Editing a nanobody against a bacterial carrier domain-containing protein

The target was a bacterial carrier domain-containing protein, possibly a single domain of it, and the binder was a nanobody. Every structure and outcome described here came from computer prediction, with no affinities measured.

Target sequence: MEQKIIGIILHEVSELNEQLDHKVAIENGENAGLYGLTGVLDSLGLVTLIVAVEQAIEDELGLAISLADERAMSQKNSPFRTIGTLADYIVKVSQEEA

Starting nanobody: QVQLVESGGGLVQAGGSLRLSCAVSGRTSYLQVIGWFRQAPGKEREFVAGISLITGSTYVADSAKGRFTISRDNAKNSVYLQMDSLKPEDTALYYCAASYFVPNIASFSEEYAAYWGQGTQVTVSS

Here is the predicted structure of the unmutated complex.
Amino acid sequence: MEQKIIGIILHEVSELNEQLDHKVAIENGENAGLYGLTGVLDSLGLVTLIVAVEQAIEDELGLAISLADERAMSQKNSPFRTIGTLADYIVKVSQEEA
Amino acid sequence: QVQLVESGGGLVQAGGSLRLSCAVSGRTSYLQVIGWFRQAPGKEREFVAGISLITGSTYVADSAKGRFTISRDNAKNSVYLQMDSLKPEDTALYYCAASYFVPNIASFSEEYAAYWGQGTQVTVSS
Repeated sequence: MEQKIIGIILHEVSELNEQLDHKVAIENGENAGLYGLTGVLDSLGLVTLIVAVEQAIEDELGLAISLADERAMSQKNSPFRTIGTLADYIVKVSQEEA
Repeated sequence: QVQLVESGGGLVQAGGSLRLSCAVSGRTSYLQVIGWFRQAPGKEREFVAGISLITGSTYVADSAKGRFTISRDNAKNSVYLQMDSLKPEDTALYYCAASYFVPNIASFSEEYAAYWGQGTQVTVSS
């Protein structure tokens, strides 16, 4: 499941990259920075990615999860920092929703 | 949901060439890597070559470096393994495998493969 979630995120980031001046370094895999000090996305880019990932997770795994909610915002360490941290958060949330 | 179908195997003399095809179908949008593995009689299955569907990067194992080339045809949704200068030790059942994520494509191992084809036999006679 984790590998599939990382694959979904990589796909959606690669699609978003076509529209970015400063692209996410997808060649770094799960260490690629998304948002924050080491990330390249602004708030609009992050929200665009999150919505696409939420839809893809529902389509591929049958899970209706929300990534832009108070629970995600209350995390001690931001889940949006890298592809890997986002994947870890989705796995955590998917286990609680299952 | 993903199907992999290998073809192109057969009997060839040492020094000859074969081109294997892996036709990829189904829900393929989230796959990162397609790779070729092989299993000789009585041996473990080993990685031969891989290609990233995201970056186009390729890797070929040391045992096949300089002899095998991996490539992709997006229009036909297929991955090819061109095998030149074949040796009897290349005799094996060749498998196509697909993965959602491999941390390092050069280290693609069975644990990262989500889908496998049924294999195509390559036999190299001396």

Residues are numbered sequentially along each chain, without an antibody numbering scheme. The starting design sat across the target's first helix and reached the surfaces on either side. In the binder's CDR1, R27 formed a salt bridge with target E60, S29 made a backbone hydrogen bond to target H11, and Y30 lay against target I8, H11, A56 and E60. From CDR2, I54 rested on target L10 and I26. In CDR3, Y100 covered target Q3 and K4, while F101 met target Q3, I6, L10 and E30.

Each design was made from the current lead, initially this starting nanobody, and compared with it. Edits always refer to binder residues.

1. With I54->L in CDR2, the modelled interface improved. Leucine touched the same target residues as isoleucine, L10 and I26, so no new partner accounted for the gain. The two side chains are equal in size, but leucine branches farther from the backbone, which may have fitted this hydrophobic patch more comfortably. This design became the current lead.

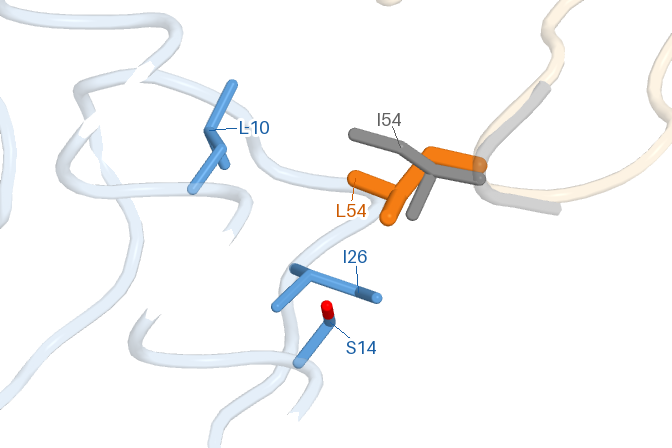
I54->L beside target L10, S14 and I26, with the old side chain in gray, the new one in orange and target residues in blue. These views use one predicted model apiece and draw its polar contacts as dashes; the description keeps to bonds found in a majority of the models.

2. The CDR1 edit S29->R left computed binding essentially unchanged. Arginine kept the backbone hydrogen bond to target H11, added further hydrogen bonding and lay against that histidine. Binder Y30 also gained a hydrogen bond to target E12. The cost of ordering and partly dehydrating a long, charged side chain may have offset these additions. The edit was not kept.

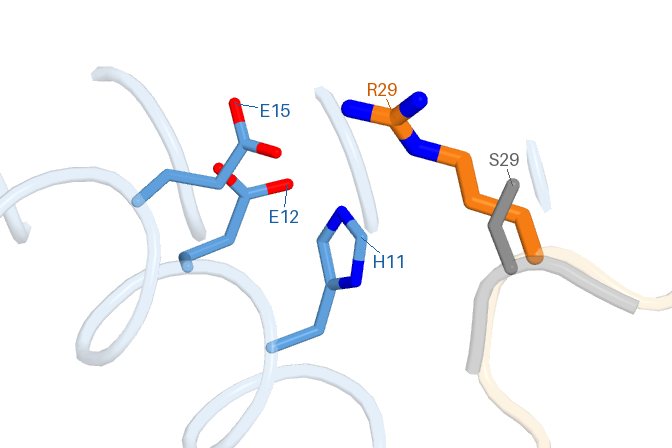
S29->R with target H11, E12 and E15.

3. Y30->K, also in CDR1, gave a far poorer predicted binder. Tyrosine had rested against target I8, H11 and E60, whereas the lysine variant could not be placed reliably on the target. A positive charge might seem suited to the nearby glutamates, but a thin, flexible chain probably could not replace a broad ring over the isoleucine and histidine. The current lead retained Y30.

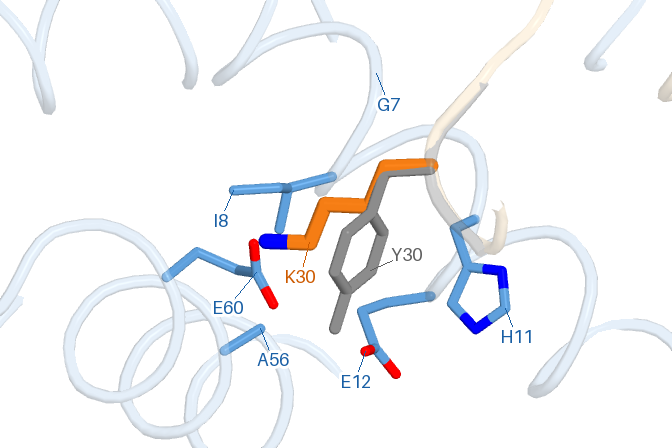
Y30->K laid onto the earlier design's pose, among target G7, I8, H11, E12, A56 and E60.

4. S29->I made no appreciable difference to the modelled interface. The CDR1 backbone hydrogen bond to target H11 gave way to packing between isoleucine and the same histidine, perhaps an even exchange. With small polar, charged and hydrophobic residues all faring alike, position 29 appeared tolerant. Serine stayed in the current lead.

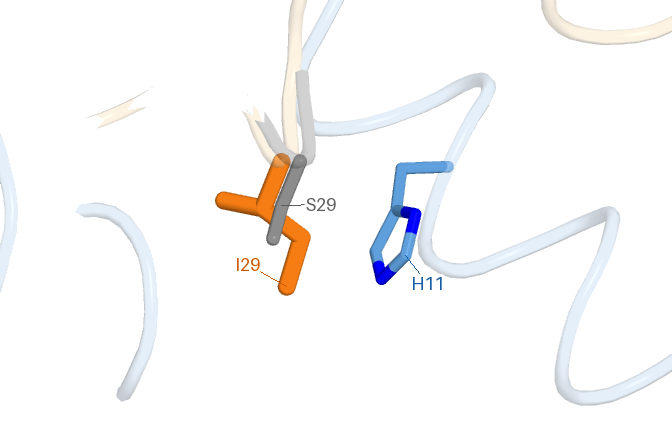
S29->I next to target H11.

5. Computed binding went down sharply with Y100->S in CDR3. The tyrosine had lain against target K4, and with serine the prediction no longer settled on a dependable binding mode. An aromatic ring can cover the hydrocarbon stem of a lysine, which serine is probably too short to do. The edit was discarded.

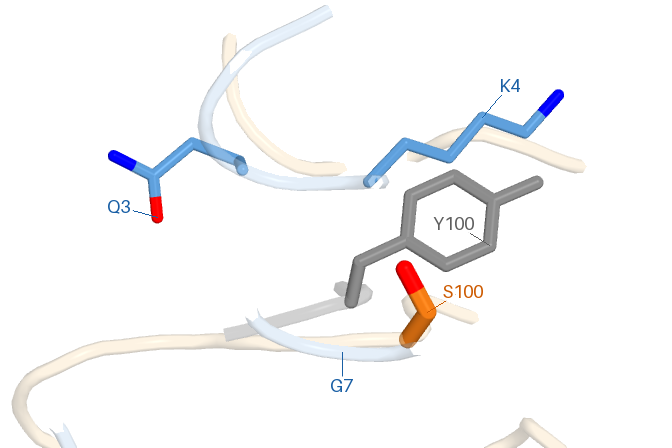
Y100->S near target Q3, K4 and G7.

6. R27->H + Y30->H + F101->W, spanning CDR1 and CDR3, was expected to be a much weaker binder. In the current lead, R27 paired with target E60, Y30 covered target I8, H11 and E60, and F101 touched target I6, L10 and E30. The variant had no trustworthy pose. Histidine is shorter than arginine and mostly uncharged, it offers a smaller ring than tyrosine, and tryptophan needs more room than phenylalanine. Any of these differences could have mattered, so no single edit could be blamed. None was carried forward.

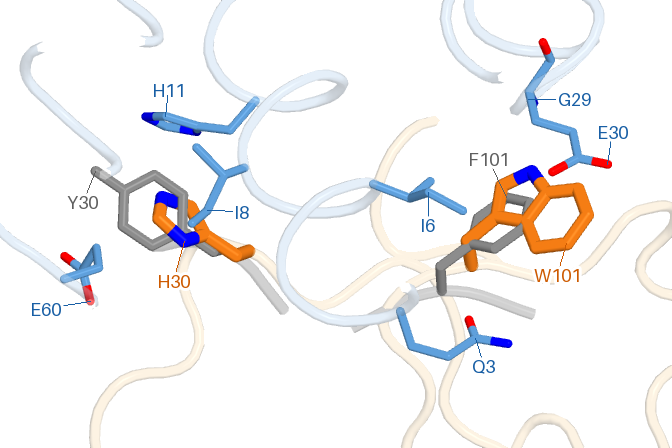
F101->W and Y30->H with target Q3, I6, I8, H11, G29, E30 and E60.

7. F101->Y in CDR3 produced a better predicted binder. Tyrosine preserved the contacts with target I6, L10 and E30, extended them to Q3 and G29, and formed a hydrogen bond to the backbone of E30. This site pairs hydrophobic helix residues with a loop whose backbone offers polar partners. Tyrosine plausibly served both, with its ring on the helix and its hydroxyl toward the loop. The design became the current lead.

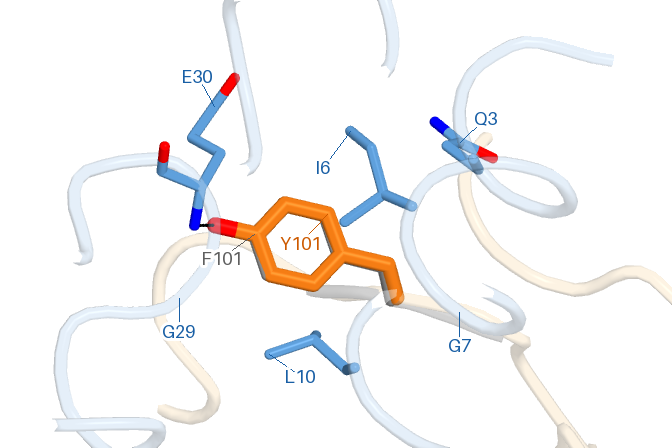
F101->Y among target Q3, I6, G7, L10, G29 and E30.

8. S29->R was tried on this new background, and computed binding again held level. The CDR1 arginine retained the backbone hydrogen bond and added packing and hydrogen bonding with target H11. Binder Y30 gained a hydrogen bond to target E12 and binder L54 reached target S14, while binder T55 lost touch with target E27. The extra contacts brought no net benefit, and the current lead was unchanged.

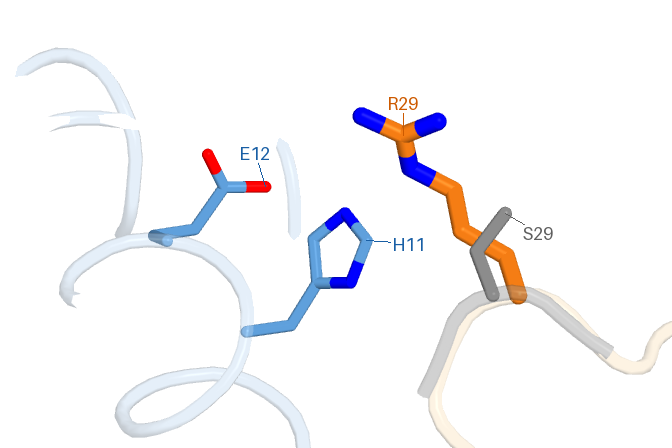
S29->R beside target H11 and E12.

9. The modelled interface deteriorated with L54->F in CDR2. Leucine had spanned target L10 and I26, but phenylalanine touched only L10, and the neighboring binder T55 lost its contact with target E27. The larger, rigid ring may have held this loop away from the target. Together with design 1, this suggested that shape mattered here beyond hydrophobicity alone. L54 was retained.

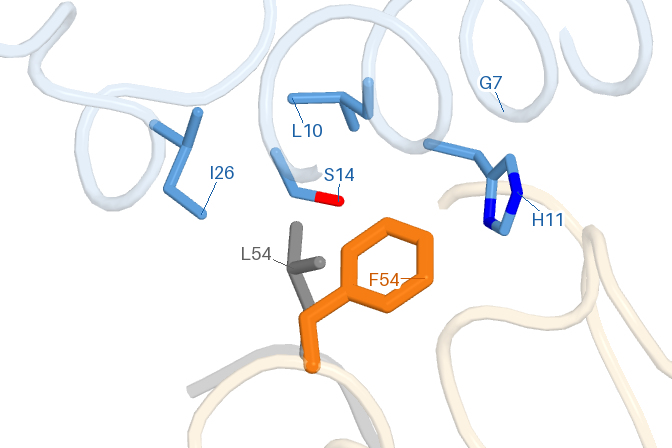
L54->F with target G7, L10, H11, S14 and I26.

10. E111->N in CDR3 was expected neither to help nor to hurt. Both glutamate and asparagine only grazed target Q3. At such a peripheral position, removing a negative charge apparently had little to act on. The edit was not adopted.

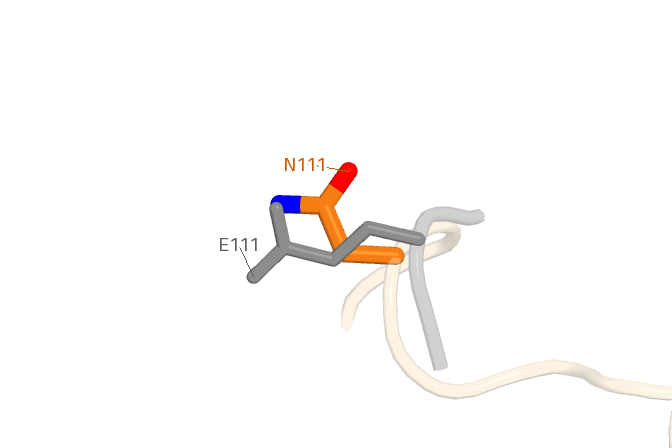
E111->N, with no target residue close enough to be drawn.

11. Y30->D + Y101->D + Y112->V, in CDR1 and CDR3, made computed binding fall steeply. Y30 had covered target I8, H11 and E60, Y101 had bridged the first helix and the loop at target G29 and E30, and Y112 had leaned on target Q3. No convincing complex emerged for the variant. The edits removed aromatic surface and put aspartates where they would face target glutamates, so lost packing and charge repulsion were both plausible causes. Their separate effects could not be resolved, and all were dropped.

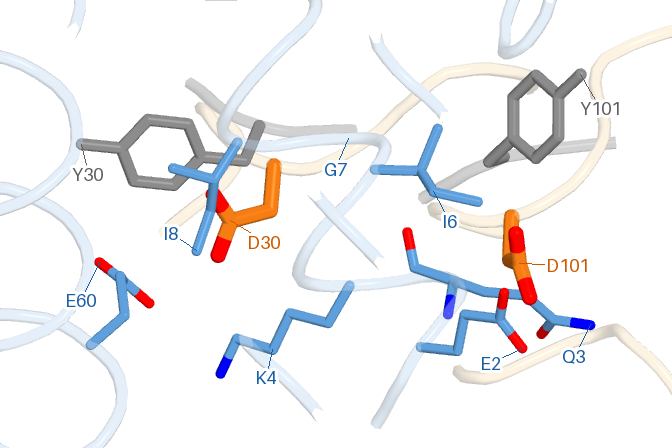
Y101->D and Y30->D laid onto the earlier design's pose, with target E2, Q3, K4, I6, G7, I8 and E60.

12. S29->R + S52->N, in CDR1 and CDR2 respectively, was expected to be a stronger binder. R29 kept the backbone hydrogen bond, made the additional H11 contacts seen before, and now formed a salt bridge with target E12. Position 52 had no lasting target contact as either serine or asparagine. Elsewhere, binder R27 gained a hydrogen bond to the backbone of target D59, binder Y30 gained one to target E12, and binder T55 shifted from target E27 to I26.

Because S29->R alone had been neutral on the same background in design 8, N52 appeared to contribute indirectly, perhaps by adjusting how the loops sat. Whether it needed R29 to do so was not tested. Both edits entered the current lead.

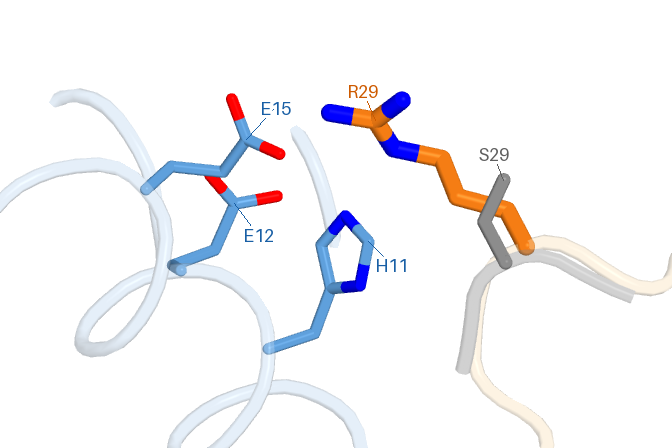
S29->R with target H11, E12 and E15.

13. Computed binding went up with Y112->E in CDR3. Tyrosine had rested on target Q3, whereas glutamate only brushed it, and binder R27 lost its hydrogen bond to the backbone of target D59. These contact changes did not explain the improvement. They did suggest that the ring at position 112 was dispensable, and that a negative charge was acceptable at this edge of the interface. The design became the current lead.

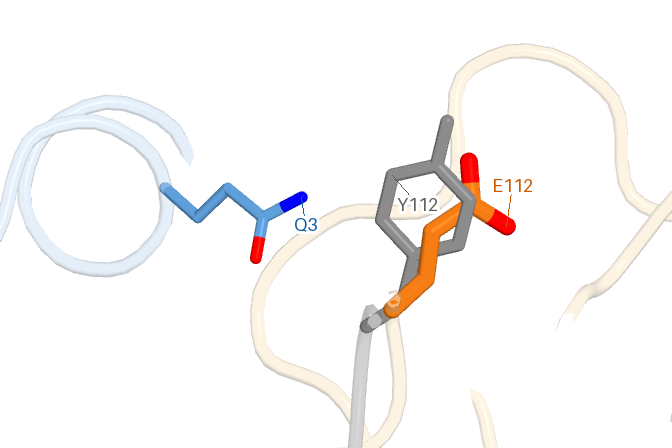
Y112->E near target Q3.

14. Q32->N + S99->A + A113->V improved the modelled interface. In CDR1, Q32 had made only glancing contact with target L10, while the shorter N32 formed a hydrogen bond to the backbone of target G7. Glycine has no side chain to shield the helix backbone, which may let a short amide approach closely. CDR3 positions 99 and 113 had no persistent target contact before or after. Binder Y30 gained packing on target E12 and binder L54 on target H11, while binder R29 lost a hydrogen bond to H11. The N32 bond was the most visible explanation, but effects on loop shape could not be excluded, so the credit belonged to the set. All three edits were carried into the current lead.

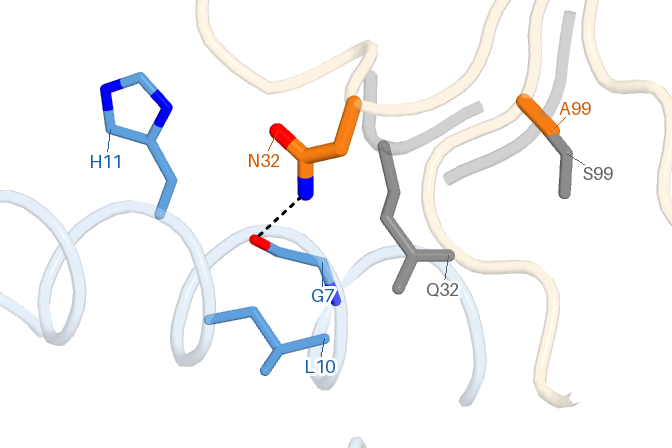
Q32->N and S99->A with target G7, L10 and H11.

15. Y100->F in CDR3 gave a predicted binder on a par with the current lead. Phenylalanine lay against target K4 just as tyrosine had. Set beside the large loss with serine in design 5, this implied that the ring did the useful work and the hydroxyl added little. Y100 remained in place.

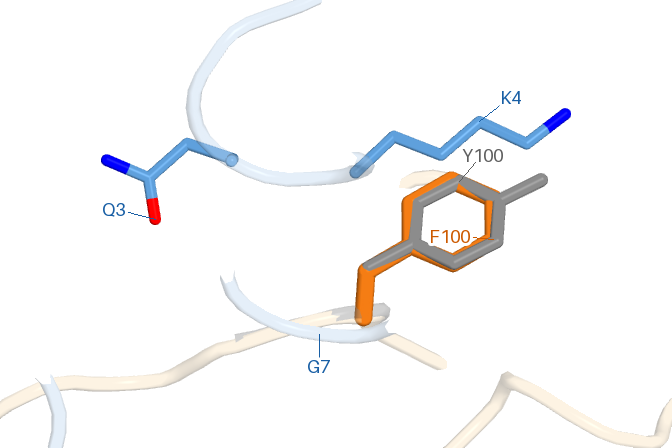
Y100->F beside target Q3, K4 and G7.

16. The CDR1 edit Y30->R was expected to hurt binding. Arginine kept the packing on target I8, H11, A56 and E60, and replaced tyrosine's packing and hydrogen bond at E12 with salt bridges to E12, D59 and E60. Binder L54 also reached target S14, and binder Y100 gained packing on target I8 and a hydrogen bond to E60. However, binder R27 lost its salt bridge with target E60, and binder R29 lost both its salt bridge with target E12 and its packing on H11.

The new arginine seemed to take over acidic partners that its neighbors already used, while giving up an aromatic ring. As with lysine in design 3, positive charge did not make up for the tyrosine. The edit was rejected.

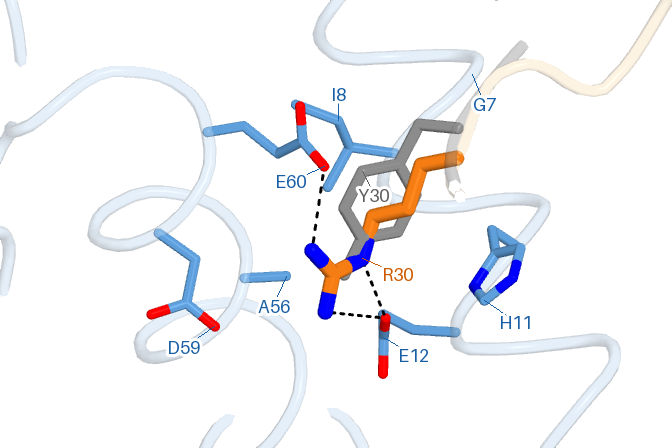
Y30->R among target G7, I8, H11, E12, A56, D59 and E60.

17. With T55->Y in CDR2, computed binding stayed about where it was. Threonine touched target I26 and E27 in the current lead, and tyrosine touched the same pair. The larger ring found no new partner and may have pointed largely into solvent. T55 was kept.

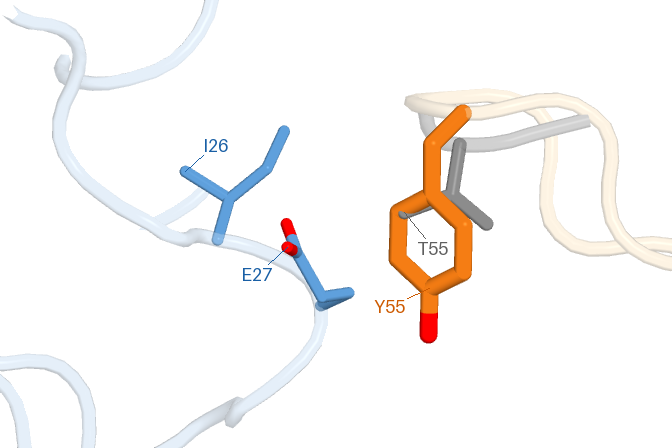
T55->Y next to target I26 and E27.

The best design overall was design 14, a far better predicted binder than the start, with a confidently modelled interface. It carried S29->R + Q32->N + S52->N + I54->L + S99->A + F101->Y + Y112->E + A113->V.

Final nanobody: QVQLVESGGGLVQAGGSLRLSCAVSGRTRYLNVIGWFRQAPGKEREFVAGINLLTGSTYVADSAKGRFTISRDNAKNSVYLQMDSLKPEDTALYYCAAAYYVPNIASFSEEEVAYWGQGTQVTVSS

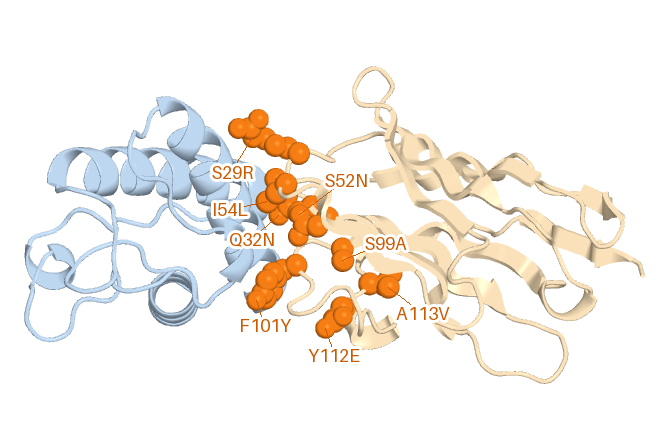
The whole final complex, with the target in pale blue, the binder in pale orange and the side chains that differ from the start as orange spheres.

For this target, the predictions favored aromatic and aliphatic side chains fitted around the first helix, bordered by polar contacts. Binder position 30 did best with tyrosine, which covered target I8, H11, E12, A56 and E60 and hydrogen bonded to E12. Position 100 needed a ring against target K4, with tyrosine and phenylalanine serving equally. Position 101 favored tyrosine, which packed on target I6 and L10 and hydrogen bonded to E30 in the adjacent loop. Position 54 preferred leucine over isoleucine or phenylalanine beside target L10.

Around these positions in the final model, binder R27 engaged target E60 and the backbone of D59, binder R29 paired with target E12 and E15, and binder N32 reached the backbone of target G7. The evidence for these residues was less direct, since R27 and position 32 were changed only in combinations and R29 was neutral by itself. Positions 55 and 111 tolerated the replacements tried, and position 112 did better with glutamate than tyrosine.

The predictions argued against trading the ring at 30 for a positive charge, shrinking 100 to serine or putting a bulky ring at 54. Aspartates at 30 and 101 also looked unfavorable, although they were tested only within a larger set. Added contacts alone were an unreliable guide, particularly when a new side chain took partners from its neighbors.